Side-chain changes in a minibinder against a Succinivibrio acyl-CoA thioester hydrolase

Target, the acyl-CoA thioester hydrolase: MYRKPEFIISHESIIPISFHDTDAMRIVWHGNYIKFFELAREDMFNAFDFGYDMMKKHIFAMPIIECACKYRKPLKVTDKCARVVSMMTQCEGKIEIHYEVYALNSDELCAYGHTAQVMIDARTSELLFATPKPLLEAIEAFRVKKENE

Starting binder, 76 residues: MSDEAFKRAGKLSKGLNSAARKLLKRGDPNWEKYARVNTDNLQFHLNSEKYTPEEFEKELDEYEKALKEAEEILKR

Computed backbone of the complex, before any changes:
Amino acid sequence: MYRKPEFIISHESIIPISFHDTDAMRIVWHGNYIKFFELAREDMFNAFDFGYDMMKKHIFAMPIIECACKYRKPLKVTDKCARVVSMMTQCEGKIEIHYEVYALNSDELCAYGHTAQVMIDARTSELLFATPKPLLEAIEAFRVKKENE
Amino acid sequence: MSDEAFKRAGKLSKGLNSAARKLLKRGDPNWEKYARVNTDNLQFHLNSEKYTPEEFEKELDEYEKALKEAEEILKR
């Protein structure tokens, strides 16, 4: 049985579903859930002010090393959107994010999964064993901000 | 594409997602318009090569106009 993980920060993204996301049965094609994860992840990083500009500024990259999705209930174009809840569960040494996918007006879980990213020096391609301090600071600032809302 | 343009896109993403979520929560059908604008904005990373810097900034101007429109609706 699925259980929501403990997390450091979370973020909700609203991603409209198009006919291009669905197969002949008008069900969201299973590969598009990975695209929903990608969009939600980018949205989350922008939300804590650490988008692509900051990775370029600090000269590191964050390649995906793990990705998984489990499917419970199909999303259809008639569900209007994927509401994706992104939950960062690890930020020291690697970034681990878990995702929950819901339809527009439902609390019923349609899919869940996770990604893991490592950080590499963009100049040397060497693995960074410690998460860059600017990233940790941005994550902590977001966590504190959300506690005070 | 400049670091400042990407930073601007990131700030627009924060605003557009927040606005879409608020509109959705109040039952306002405009949520879909602004969620689609944000999806387009998020895809800039994948599509930035298709645009000159001038075209990119013009797209951001349109997204900013959309965000201001959404914020005005939310004040009503």

The site spanned a helical stretch of the target (L39, E42, D43, N46, Y52, D53, K56) and a strand running from H11 to P16, with K80, C81 and L104 nearby. It mixed acidic side chains with nonpolar patches, and the binder met it with helices 1 and 2. All structures and binding outcomes here were computed, and none was measured.

1. H45R, in binder helix 2, gave a large predicted loss against the starting design. The histidine had rested against target Y52, whereas the arginine variant could not be placed reliably on the target. A long, charged side chain may fit poorly here, but without a trustworthy pose that is only an inference.

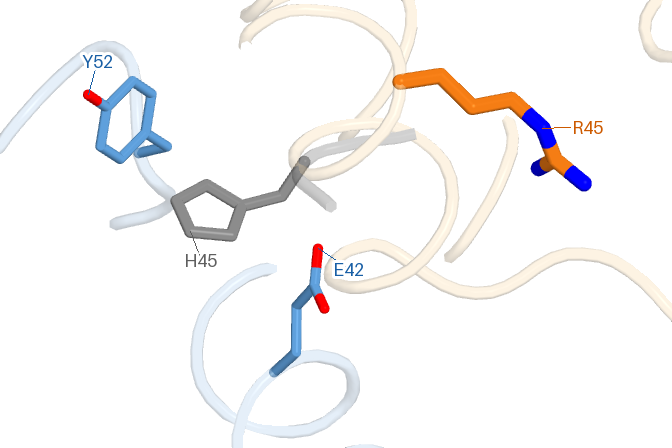
H45R laid onto the earlier pose, with the old side chain gray, the new one orange, and target E42 and Y52 blue. Dashes in these pictures mark polar contacts in a single prediction; the text counts only contacts that most of the models share.

2. R21E, in helix 1, brought a large predicted loss. The arginine had lain against target E12 and I14 and formed a salt bridge with E12. Glutamate still reached I14 but put a negative charge beside E12, probably turning attraction into repulsion.

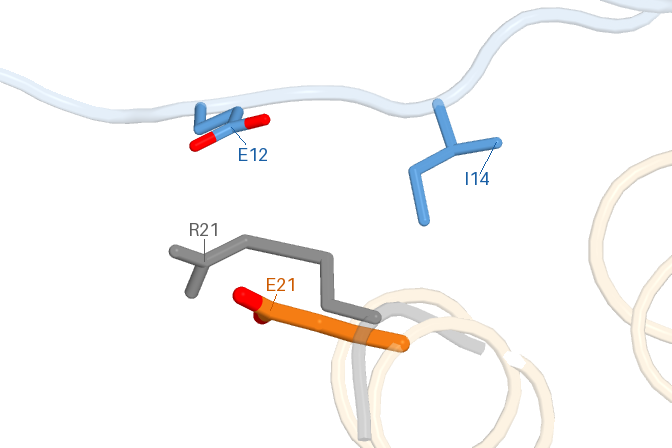
R21E beside target E12 and I14.

3. K7L, in helix 1, left predicted binding about the same, and the starting design stayed in place. Lysine and leucine both leaned on target D53. The lysine had made no salt bridge there, which may be why its charge was dispensable.

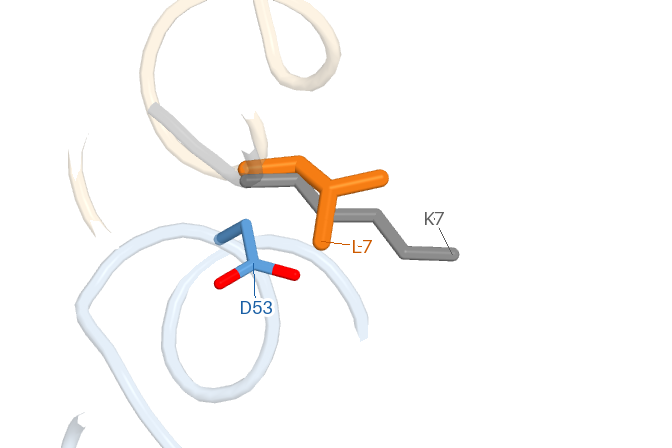
K7L next to target D53.

4. L42I, in helix 2, was neutral in the prediction and was not kept. Isoleucine touched target L39, E42 and D43 just as leucine had, suggesting that a similarly sized aliphatic group serves equally well. Binder T39 and Q43 also came into contact with target L39, to no evident benefit.

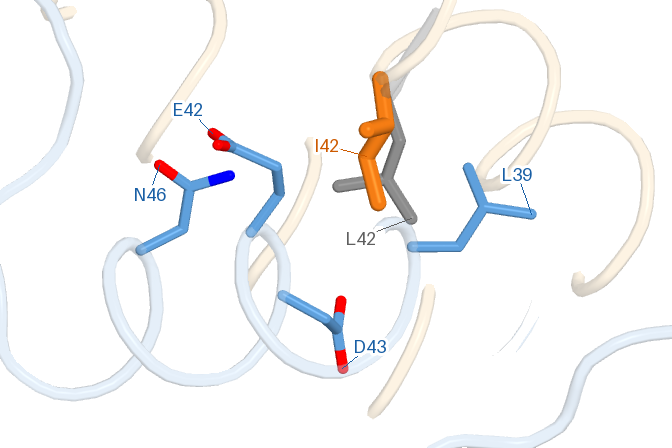
L42I among target L39, E42, D43 and N46.

5. With S13Y, in helix 1, the predicted loss was large. The binder's serine had hydrogen-bonded to target D43 and N46, and with tyrosine no dependable pose emerged. Both side chains carry a hydroxyl, but tyrosine holds it beyond a bulky ring, probably too far out for such a close approach.

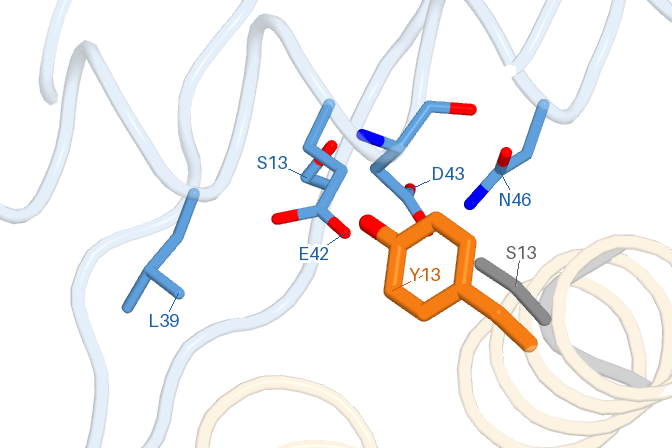
Binder S13Y laid onto the earlier pose, with target S13, L39, E42, D43 and N46.

6. L42H produced a predicted loss. Histidine kept the leucine's contacts with target L39, E42 and D43 and added hydrogen bonds to both acids, but binder N17 lost its own bond to D43. The new bonds may not have repaid the cost of burying a polar ring and disturbing an existing network.

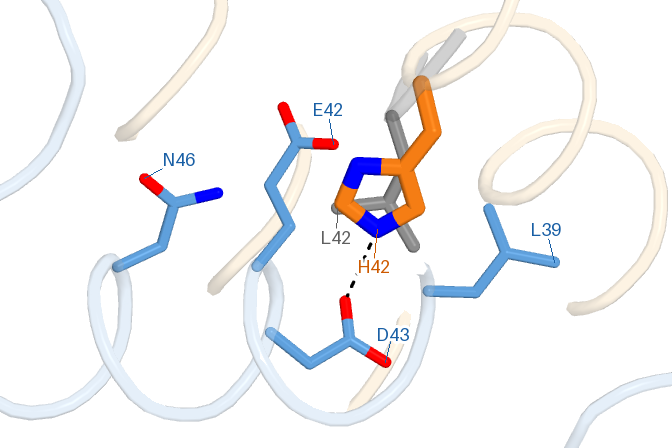
L42H with target L39, E42, D43 and N46.

7. W31L, in helix 2, led to a large predicted loss. Tryptophan had covered target I14, K80, C81 and L104, while leucine found no lasting contact. The pose shifted, and binder K7, N17 and A35 lost interactions with target D53, D43 and I14, respectively. The broad indole seems to anchor this end of the interface across a gap that leucine cannot span.

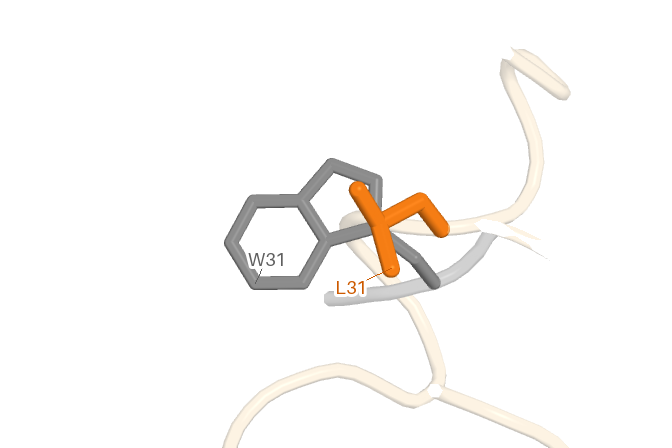
W31L, with the old binder laid onto the new pose.

8. N17F, in helix 1, came out as a large predicted loss. Asparagine had hydrogen-bonded to target H11 and D43 and to the backbone of E12 and I14, linking strand and helix. Phenylalanine merely lay against H11 and E12, and binder S13, K14 and R21 also gave up interactions. An amide both donates and accepts hydrogen bonds, a role the phenyl ring presumably could not replace.

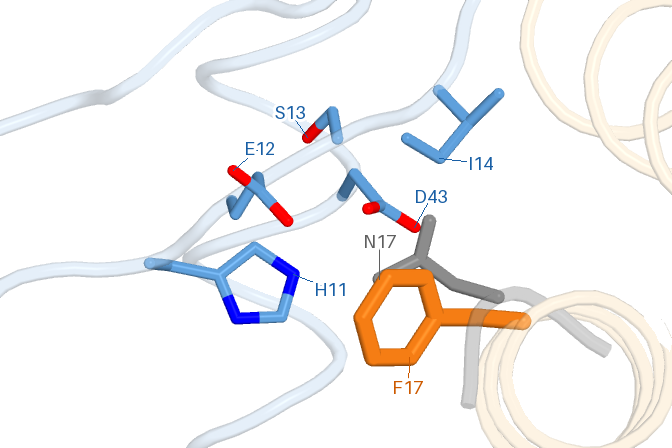
N17F amid target H11, E12, S13, I14 and D43.

9. R21N resulted in a large predicted loss. Asparagine still touched target I14, but the salt bridge to E12 disappeared, as did the hydrogen bond from binder N17 to target D43. Since a neutral residue fared badly as well as an acidic one, the arginine's reach and positive charge appear valuable in themselves.

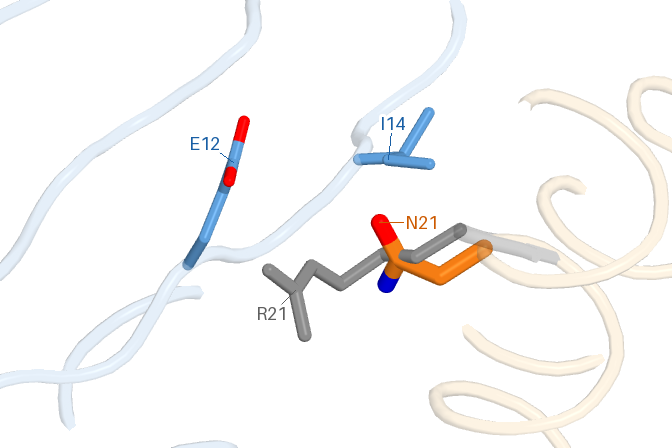
R21N beside target E12 and I14.

10. H45T gave a predicted gain and became the best design so far. Threonine preserved the contact with target Y52, and neighbouring binder L46 now reached that ring too. A compact side chain may let this part of helix 2 settle against the tyrosine, which would also fit the poor result with arginine. The change was carried forward.

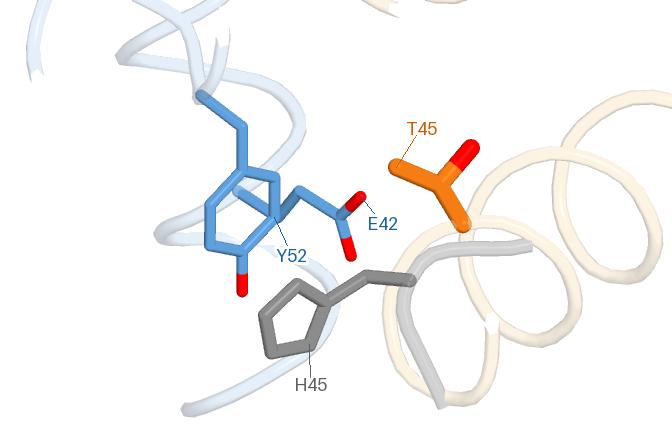
H45T near target E42 and Y52.

11. L42F, added to the H45T design, caused a large predicted loss. Leucine had fitted against target L39, E42 and D43, but the phenylalanine variant had no convincing placement. Taken with isoleucine and histidine, this suggests that the spot accepts branched aliphatic groups more readily than rigid rings.

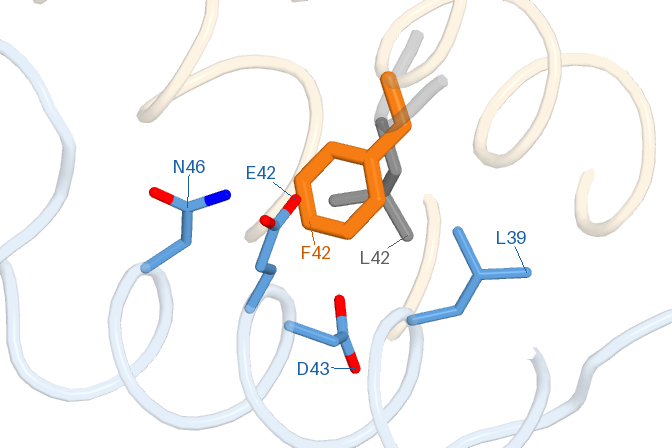
L42F shown with target L39, E42, D43 and N46.

12. K14N, in helix 1, made little predicted difference and was set aside. Asparagine kept contact with target A47 but lost N46 and the salt bridge to D49. It also removed a positive charge near target K145, so the effects may have cancelled.

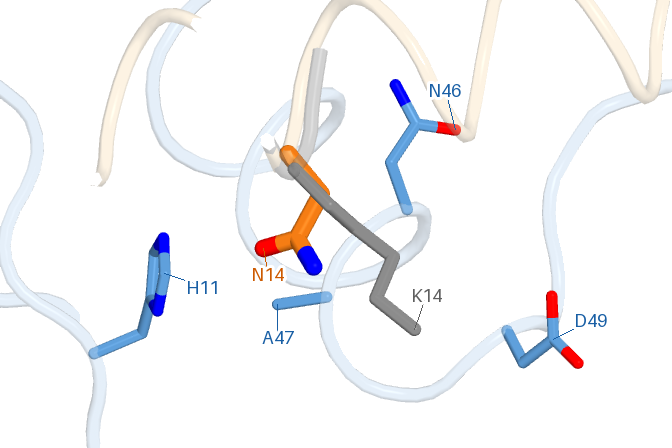
K14N with target H11, N46, A47 and D49.

13. After F6W, in helix 1, predicted binding was essentially unchanged, so phenylalanine stayed. Tryptophan retained target Y52 and D53 and extended to K56, while the backbone hydrogen bond from binder M1 to K56 was lost. There seemed to be room for the larger ring but no net reward.

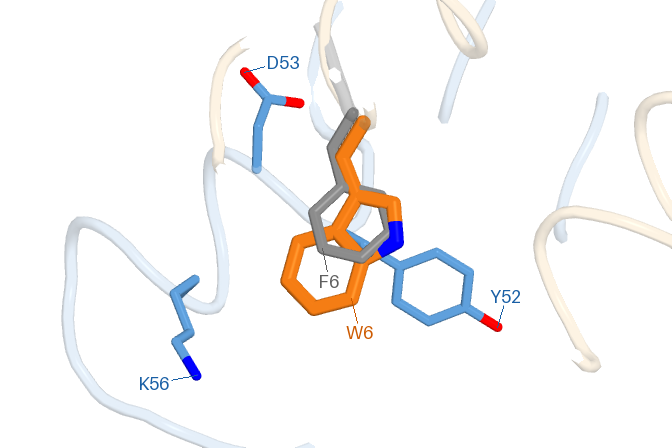
F6W alongside target Y52, D53 and K56.

14. E32R, in helix 2, showed a large predicted loss. Glutamate had only grazed target P16, yet the arginine variant could not be positioned with confidence. So slight a contact does not explain the result, although a new positive charge near target K80 could be unfavorable.

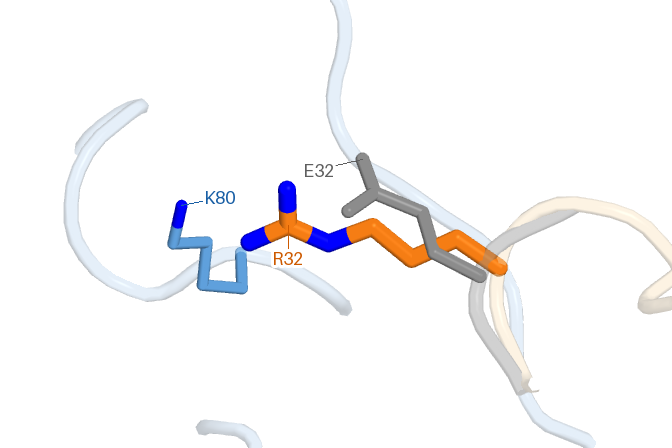
E32R laid onto the earlier pose, near target K80.

15. F44L, in helix 2, brought a predicted gain, making F44L/H45T the best design so far and the basis for what followed. Neither phenylalanine nor leucine was in steady contact with the target, so the contacts offer no explanation. An effect on the binder's own packing is one possibility.

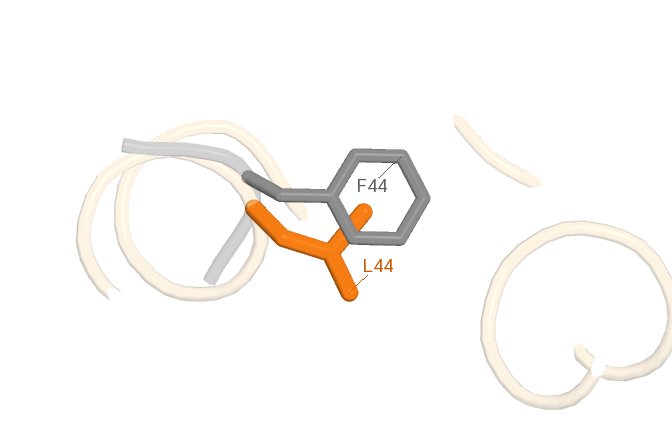
F44L in the binder.

16. E59A, in helix 3, left the prediction about level and was not adopted. Neither side chain engaged the target, consistent with a position that has little bearing on the interface.

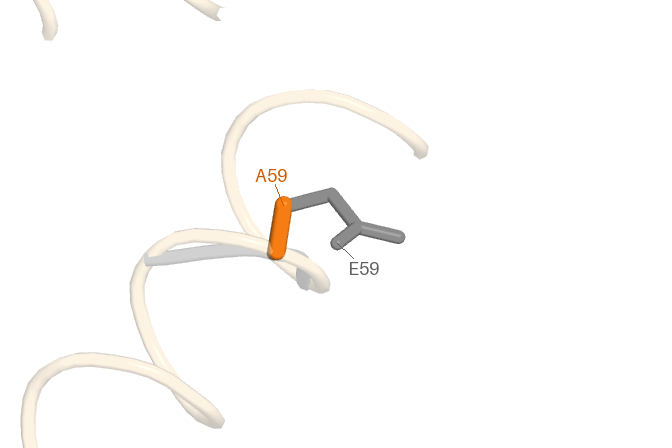
E59A in the binder.

17. For A35L, in helix 2, the outcome was a large predicted loss. Leucine touched target I14 and P16 as alanine had, but contacts changed elsewhere. Binder R21 and R36 gained hydrogen bonds to the target backbone at E12 and I17, and binder E32 gained a salt bridge to target K80. Meanwhile, binder D3 lost its salt bridge to target K56, K14 its contact with target A47, and N17 its hydrogen bond to target H11. The extra bulk probably acted as a wedge, disturbing the fit along helix 1.

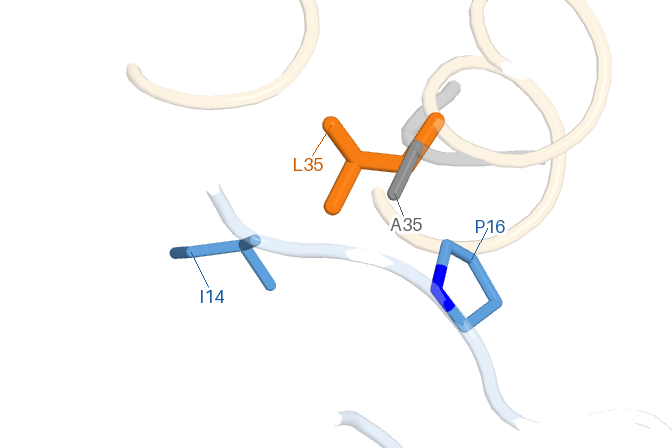
A35L against target I14 and P16.

18. E32Q gave a large predicted loss. Glutamate had brushed target P16 and K80, and glutamine brushed only P16. Binder N17 lost its hydrogen bond to the target I14 backbone, and binder R21 its packing against target E12. Both replacements at this position removed a negative charge, so attraction to K80 may matter, though the direct contacts were too faint to establish it.

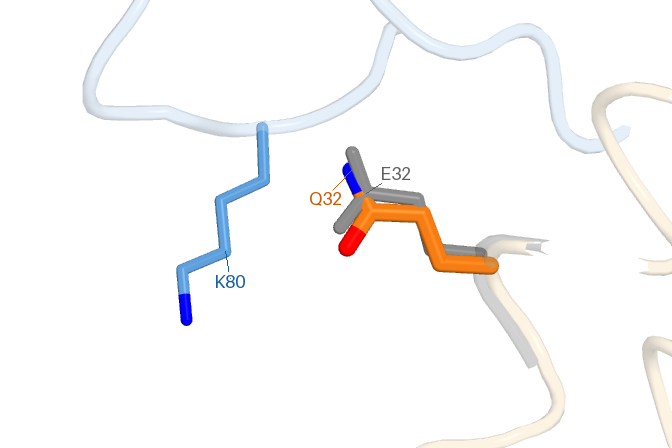
E32Q near target K80.

The best design overall was F44L/H45T, with a large predicted gain over the start and a confidently modelled interface: MSDEAFKRAGKLSKGLNSAARKLLKRGDPNWEKYARVNTDNLQLTLNSEKYTPEEFEKELDEYEKALKEAEEILKR

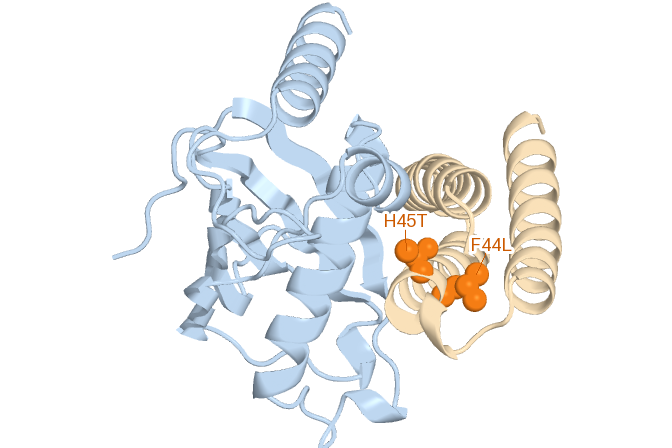
The final complex, with the target pale blue, the binder pale orange, and the F44L/H45T side chains as orange spheres.

At the centre of this site, the predictions favor small polar binder residues: S13 bonding to target D43 and N46, and N17 tying D43 to the target strand. Binder N38 also bonded to D43 but was never varied. Beside them, they favor a long, positive R21 facing target E12, a broad aromatic W31 over target I14, K80, C81 and L104, and a small A35 against the strand.

Elsewhere on the binder, the predictions favor leucine or isoleucine at 42, compact threonine at 45 sharing target Y52 with L46, and, for less clear reasons, glutamate at 32 and leucine at 44. Positions 6, 7, 14 and 59 tolerated the single change tried at each. The changes to avoid are rings at 13, 17 and 42, extra bulk at 35, arginine at 45, shrinking W31, and removing or reversing the charge at 21 or 32.